Engineer: The target is a Ku C-terminal domain-containing protein from Fagus sylvatica, or possibly one domain of it.

Its sequence is: MNSNNNEEGMDSCKERGLVLFKKIQERLSSGEAYLEFLELVHLHSSEEIELEPVLDFVRQSCGTGLADELRDFAEFCQTKLNKDTEEEGPKHDSVPKS

The starting 70-residue minibinder is: LNAFFIITAKMYMSLFSEKEIEEIVRYVDERGGKAFREIARALYKESGGDKKYSEAAVIYVYIKYEEENQ

In silico complex, binder last:
Amino acid sequence: MNSNNNEEGMDSCKERGLVLFKKIQERLSSGEAYLEFLELVHLHSSEEIELEPVLDFVRQSCGTGLADELRDFAEFCQTKLNKDTEEEGPKHDSVPKS
Amino acid sequence: LNAFFIITAKMYMSLFSEKEIEEIVRYVDERGGKAFREIARALYKESGGDKKYSEAAVIYVYIKYEEENQ
Repeated sequence: MNSNNNEEGMDSCKERGLVLFKKIQERLSSGEAYLEFLELVHLHSSEEIELEPVLDFVRQSCGTGLADELRDFAEFCQTKLNKDTEEEGPKHDSVPKS
Repeated sequence: LNAFFIITAKMYMSLFSEKEIEEIVRYVDERGGKAFREIARALYKESGGDKKYSEAAVIYVYIKYEEENQ
């Protein structure tokens, strides 16, 4: 039952992300630190920076547990995008029968 | 798009009151749905240097508002 919910689509992803970001907001001691976090996430989502700087910020400011949750969430989001592109590899096009 | 984008937009929206959101949207509408960087700079100055008024915040607020008012 619980694992089926974890494999759901965008609605499950949105709810997890909101909970995670609120945990991060609560762990950060100031509104300015939270603004820095949001800007880092925005820059990553725009492909201007890699994920590691965002994770480093969270690890230093919030601890390794929340940084691990953010990485897991990022991988989940990336997997959703990659579902269509992950199959573009030579496996499907290069393997006709015989 | 991806969940980072959607969540980030929601979190940026939560930084602003309804009045502030309406003001942001009015600035963008007056400029034909563009010039976000200049709008953010103007609002930043009007607020006395409130850092929440970034180009990203203006963009996300506008996108989210437009989705809800279609």

Where does it sit?

Analyst: On a helical surface that includes target L18, F21, L38, V41, H42 and F73, mainly through binder helix 1. The structures, and every verdict on whether binding rises or falls, are computed rather than measured. Each design edits the best binder so far, the template, and is compared with it.

Engineer: What do A3->K and K52->Y do?

Analyst: A3, in helix 1, grazes target M10, C13, F73 and C77, while loop residue K52 rests on target L35. The pair is predicted to be strongly deleterious. No reliable binding arrangement emerges, so neither edit can be singled out.

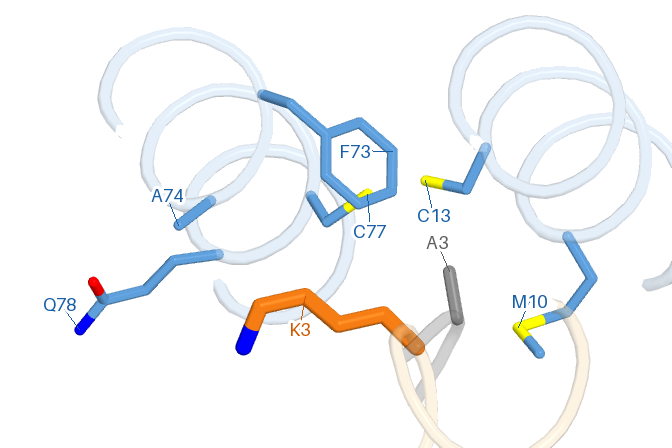
A3->K is shown near target M10, C13, F73 and C77, with the old side chain gray, the new one orange and target residues blue. The close-ups each come from a single predicted structure, whose polar contacts are dashed; the discussion ignores those that don't recur across predictions.

Engineer: And I7->V with S14->E, both in helix 1?

Analyst: I7 lies against target K14, G17, F21 and F73, and S14 has no steady partner. This design is predicted to boost binding and becomes the template. V7 trades target F73 for L18, E14 forms a salt bridge with target K22, and binder K51 gains contact with target E32. The charge pair, the smaller side chain or both may help.

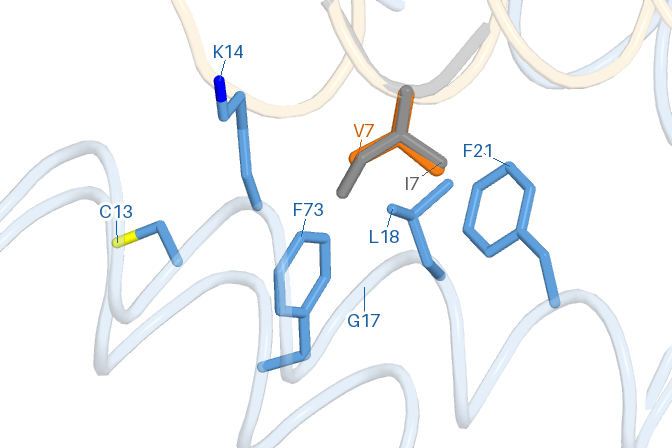
I7->V is shown with target K14, G17, L18 and F21.

Engineer: What about L15->K and K19->E?

Analyst: L15, in helix 1, touches target Y34 and L35, while K19, in helix 2, has no lasting contact. This is expected to be a much weaker binder, and its placement is uncertain. A charge at position 15 probably suits that hydrophobic patch poorly.

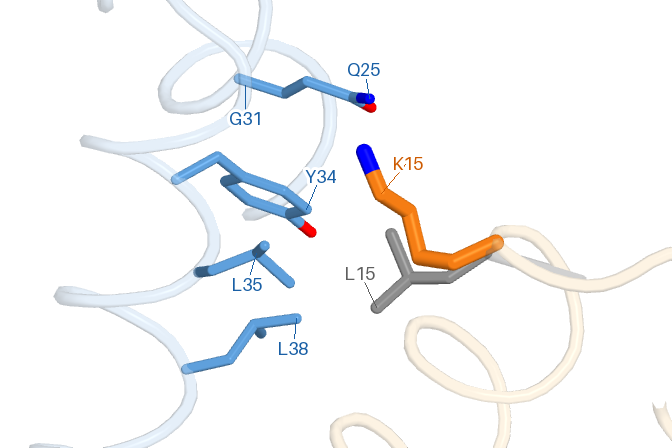
L15->K is shown with target Y34, L35 and L38.

Engineer: How do L1->I and F4->S fare?

Analyst: L1, at the binder's tip, brushes target M10. F4, in helix 1, nestles among target F21, V41, H44, L70, F73 and A74. The edits are predicted to diminish binding sharply. I1 has no steady contact, S4 hydrogen-bonds to target S45, and binder Y12 loses its bond to the target E39 backbone. A polar contact likely cannot replace a ring filling a pocket.

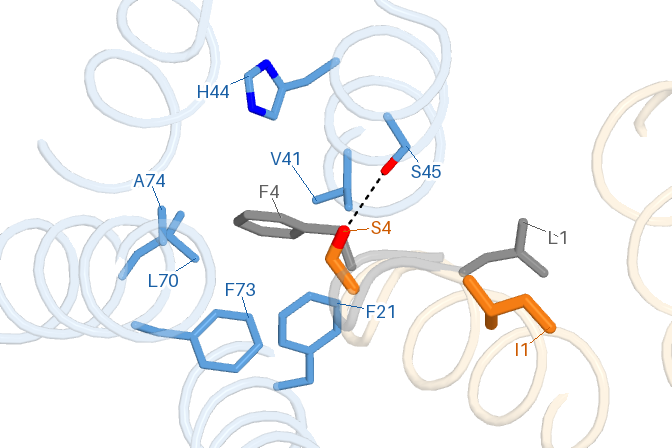
F4->S and L1->I are shown with target F21, V41, S45 and F73.

Engineer: What follows from V7->Y and E14->Y?

Analyst: V7 meets target K14, G17, L18 and F21, and E14 pairs with target K22. The design is predicted to be highly deleterious. Y7 shifts toward target C13, F73 and C77, while Y14 touches target L18 without the salt bridge. Binder N2 gains contacts, but F4 and I6 lose some, suggesting that the added bulk displaces the helix.

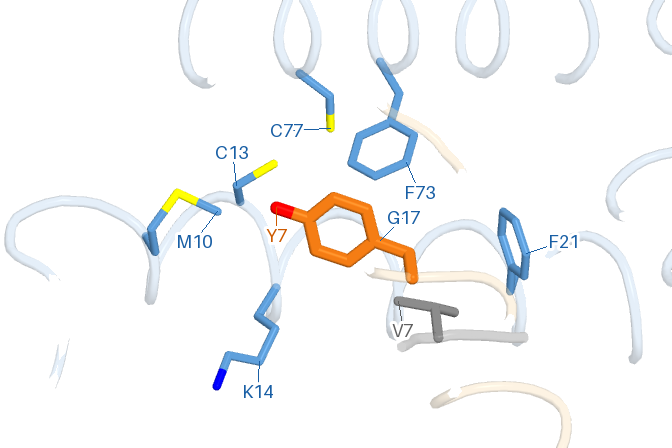
V7->Y is shown with target C13, K14, F73 and C77.

Engineer: And N2->I, T8->F and K51->F together?

Analyst: Loop residue N2 skims target M10, S45 and L81, and T8, in helix 1, skims target F21, L38 and V41. K51, in a loop, forms a salt bridge with target E32. A far weaker binder is expected, with no dependable pose. Crowding at position 8 or the lost charge pair could be responsible.

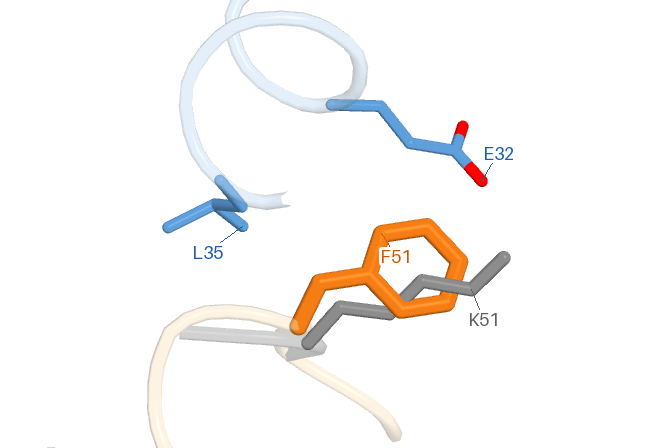
K51->F is laid onto the template's pose beside target E32 and L35.

Engineer: What of M11->L, R41->K and K52->E?

Analyst: M11, in helix 1, contacts target F21, K22, Y34 and L38. R41, in helix 3, has no steady partner, and K52 touches target L35. These edits are predicted to diminish binding greatly. The complex is too uncertain for contacts to explain why.

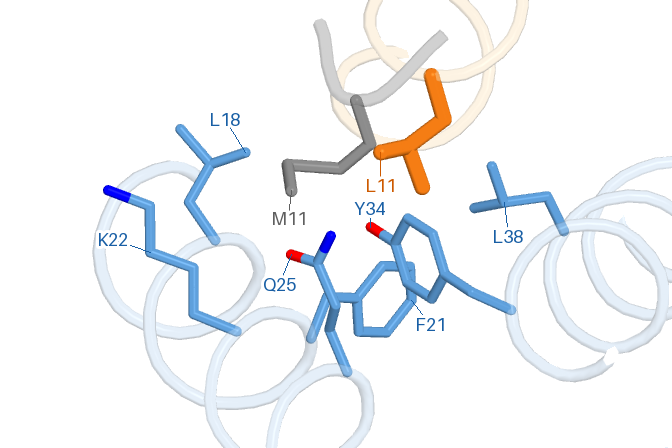
M11->L is shown with target F21, K22, Y34 and L38.

Engineer: Suppose the edits are F4->L, Y12->H and E14->K.

Analyst: F4 fills its pocket and E14 pairs with target K22. Y12, in helix 1, leans on target L38 and hydrogen-bonds to target E39. The combination is predicted to be deleterious. L4 reaches only target F21, V41 and F73, H12 keeps only target L38, and K14 loses the salt bridge. Each loss may contribute.

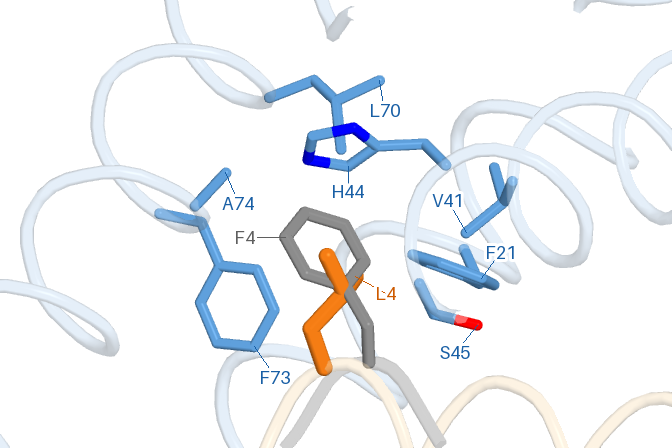
F4->L is shown with target F21, V41, L70 and F73.

Engineer: And F4->L with L1->Y and T8->K?

Analyst: Beside the pocket-bound F4, L1 lightly touches target M10, and T8 target F21, L38 and V41. This design is expected to bind much more weakly. It finds no convincing placement, perhaps because lysine brings charge to a hydrophobic surface while leucine underfills the pocket.

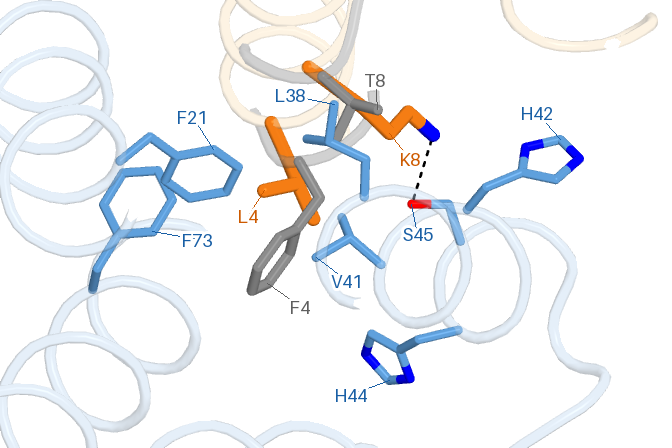
F4->L and T8->K are shown with target F21, L38, V41 and F73.

Engineer: What happens with L1->Y and V7->N?

Analyst: L1 grazes target M10, and V7 covers target K14, G17, L18 and F21. The pair is predicted to be very deleterious. Y1 has no steady partner. N7 keeps all but target K14, yet binder F4 loses target F21 and binder Y12 its bond to the target backbone. A polar amide is probably a poor match for this nonpolar spot.

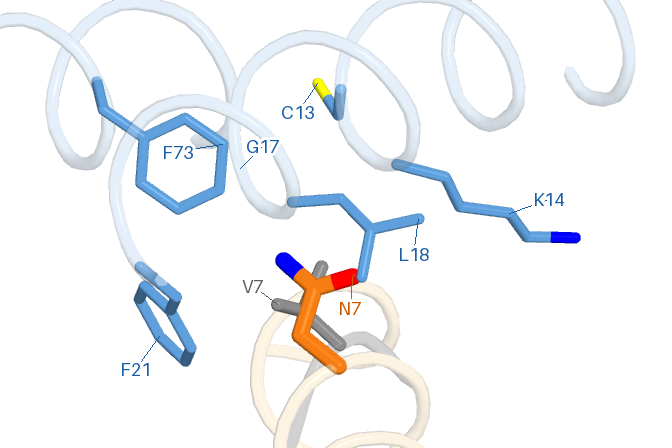
V7->N is shown with target G17, L18 and F21.

Engineer: How about F5->Y and Y12->K?

Analyst: F5, in helix 1, has no stable contact. Y12 touches target L38 and bonds to both backbone and side chain of target E39. Binding is predicted to diminish steeply. Y5 brushes target S45, and K12 keeps target L38 and forms a salt bridge with E39. However, binder K51 loses its own salt bridge, and binder Y60 its packing against target H42. The new charge pair apparently cannot offset the losses.

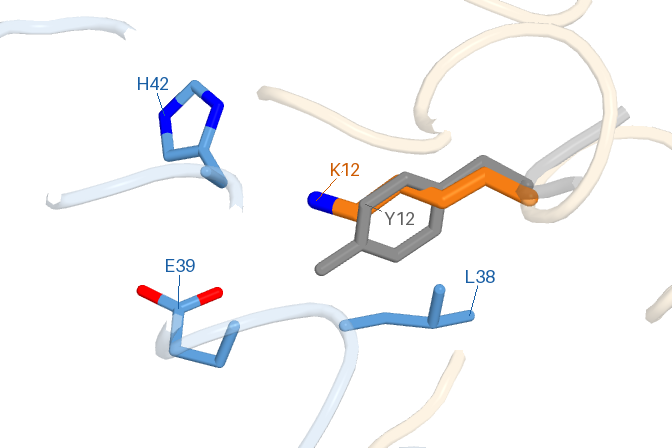
Y12->K is shown with target L38, E39 and H42.

Engineer: And L1->I with Y12->N?

Analyst: L1 skims target M10, while Y12 engages target L38 and E39. A weaker binder is expected. I1 makes no steady contact, N12 hardly reaches target L38, and binder F4 and M11 lose some of their partners. Asparagine may be too short to stand in for tyrosine.

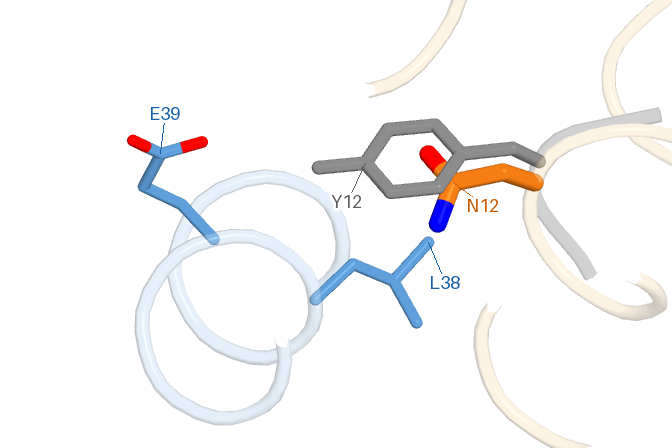
Y12->N is shown with target L38 and E39.

Engineer: What do T8->I and K10->Q do?

Analyst: T8 only grazes target F21, L38 and V41, and K10, also in helix 1, rests on target L18. The pair is predicted to be beneficial and is carried into the template. I8 settles against target F21, V41 and H42, while Q10 keeps target L18. Replacing a hydroxyl with hydrocarbon plausibly improves packing, though neither edit is isolated.

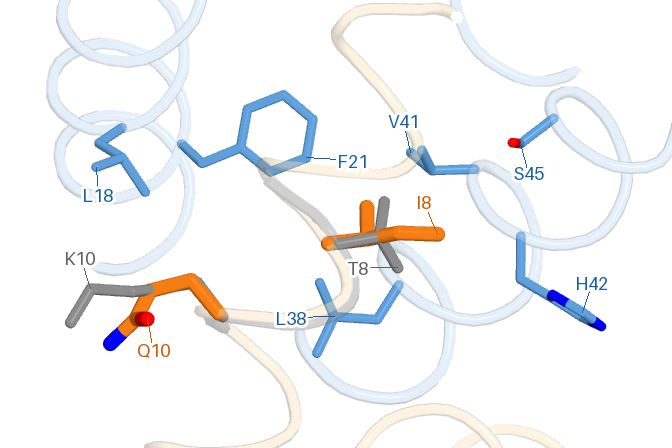
T8->I and K10->Q are shown with target L18, F21, V41 and H42.

Engineer: What about I8->F, M11->F and Y12->K?

Analyst: I8 has those new contacts, M11 meets target F21, K22 and L38, and Y12 holds target L38 and the E39 backbone. The design is predicted to be severely deleterious, with no trustworthy pose. The rings may overcrowd the interface just as tyrosine's hydrogen bond disappears.

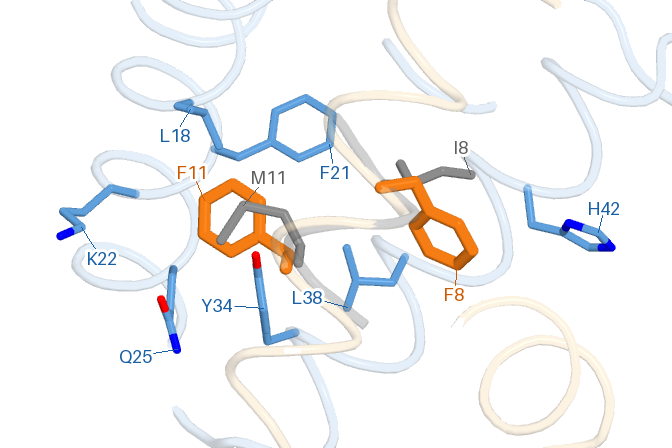
M11->F and I8->F are shown with target F21, K22, L38 and H42.

Engineer: And Y12->F with Y60->F?

Analyst: Y12 bonds to the target E39 backbone, and Y60, in helix 4, both touches and hydrogen-bonds to target H42. This is expected to be a far weaker binder. The rings still meet target L38 and H42, respectively, but both hydrogen bonds vanish. Since only hydroxyls are removed, at least one likely matters.

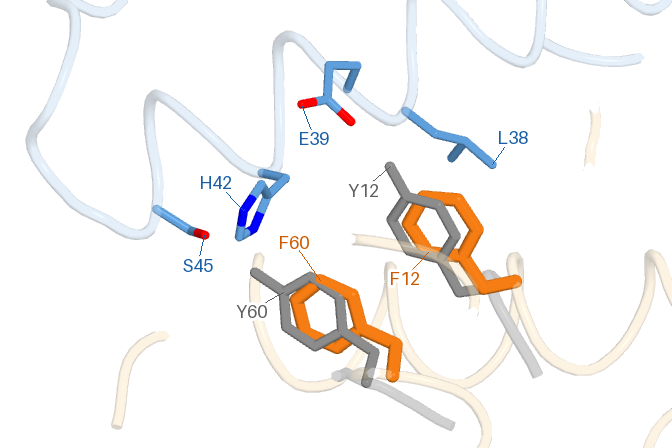
Y12->F and Y60->F are shown with target L38, E39 and H42.

Engineer: How do F4->S and M11->I fare?

Analyst: F4 occupies its pocket, and M11 lies on target F21, K22 and L38. The edits are predicted to diminish binding heavily. S4 merely brushes target F73, while I11 contacts target L18, F21, Y34 and L38. The emptied pocket is the likelier cause, as in the other S4 design.

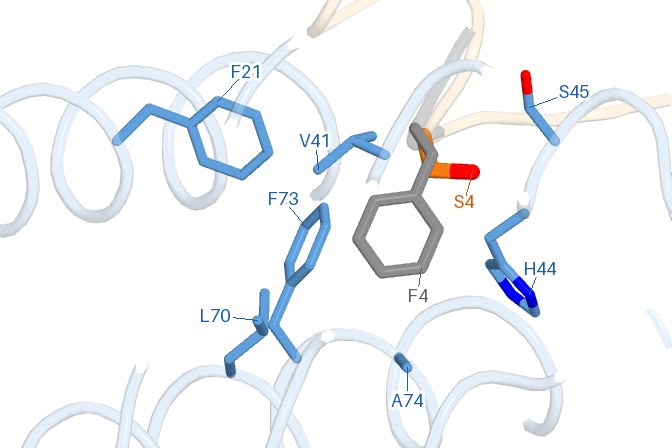
F4->S is shown with target F21, V41, L70 and F73.

Engineer: What about I8->V, E22->K and Y60->H?

Analyst: I8 touches target F21, V41 and H42. E22, in helix 2, has no steady partner, and Y60 bonds to target H42. This design is expected to be a stronger binder and becomes the template. V8 meets target L38 and V41, binder K22 stays unengaged, and H60 keeps both packing and hydrogen bond. Binder N2 and F5 gain contacts with target S45. Smaller side chains may let the binder sit closer, but no single edit can be credited.

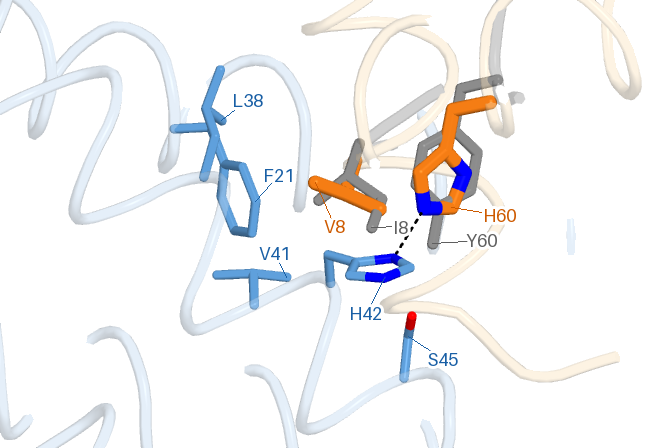
I8->V and Y60->H are shown with target L38, V41, H42 and S45.

Engineer: Which design is best overall?

Analyst: That one, which is predicted to bind far better than the start. Its net edits are I7->V, T8->V, K10->Q, S14->E, E22->K and Y60->H.

Its sequence is: LNAFFIVVAQMYMELFSEKEIKEIVRYVDERGGKAFREIARALYKESGGDKKYSEAAVIHVYIKYEEENQ

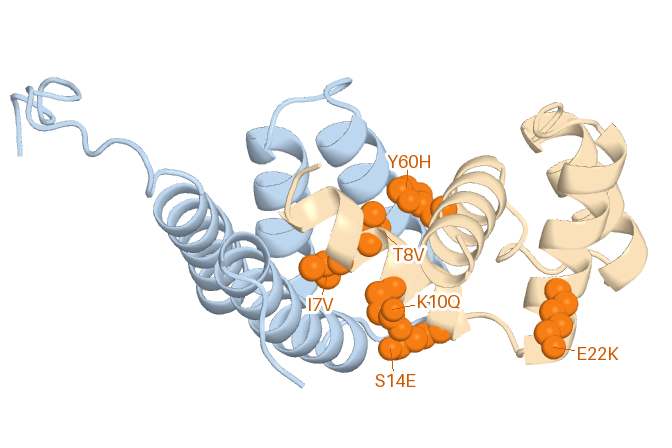
The whole final complex has the target in pale blue and the binder in pale orange, with side chains that differ from the start as orange spheres.

Engineer: So what does this target want from a binder?

Analyst: The predictions favor a hydrophobic face on helix 1. Phenylalanine at position 4 fills the pocket around target F21 and F73, compact nonpolar residues suit positions 7 and 8, and binder M11 and L15 extend the packing toward target L35 and L38.

Around that face, they favor tyrosine at 12 to reach the target E39 backbone, a hydrogen-bonding ring at 60 for target H42, and binder E14 and K51 opposite target K22 and E32.

They disfavor shrinking position 4, rings at 7 or 8, an amide at 7, lysine at 8 or 15, and replacing Y12. Because every design combines edits, these preferences for individual positions remain inferences.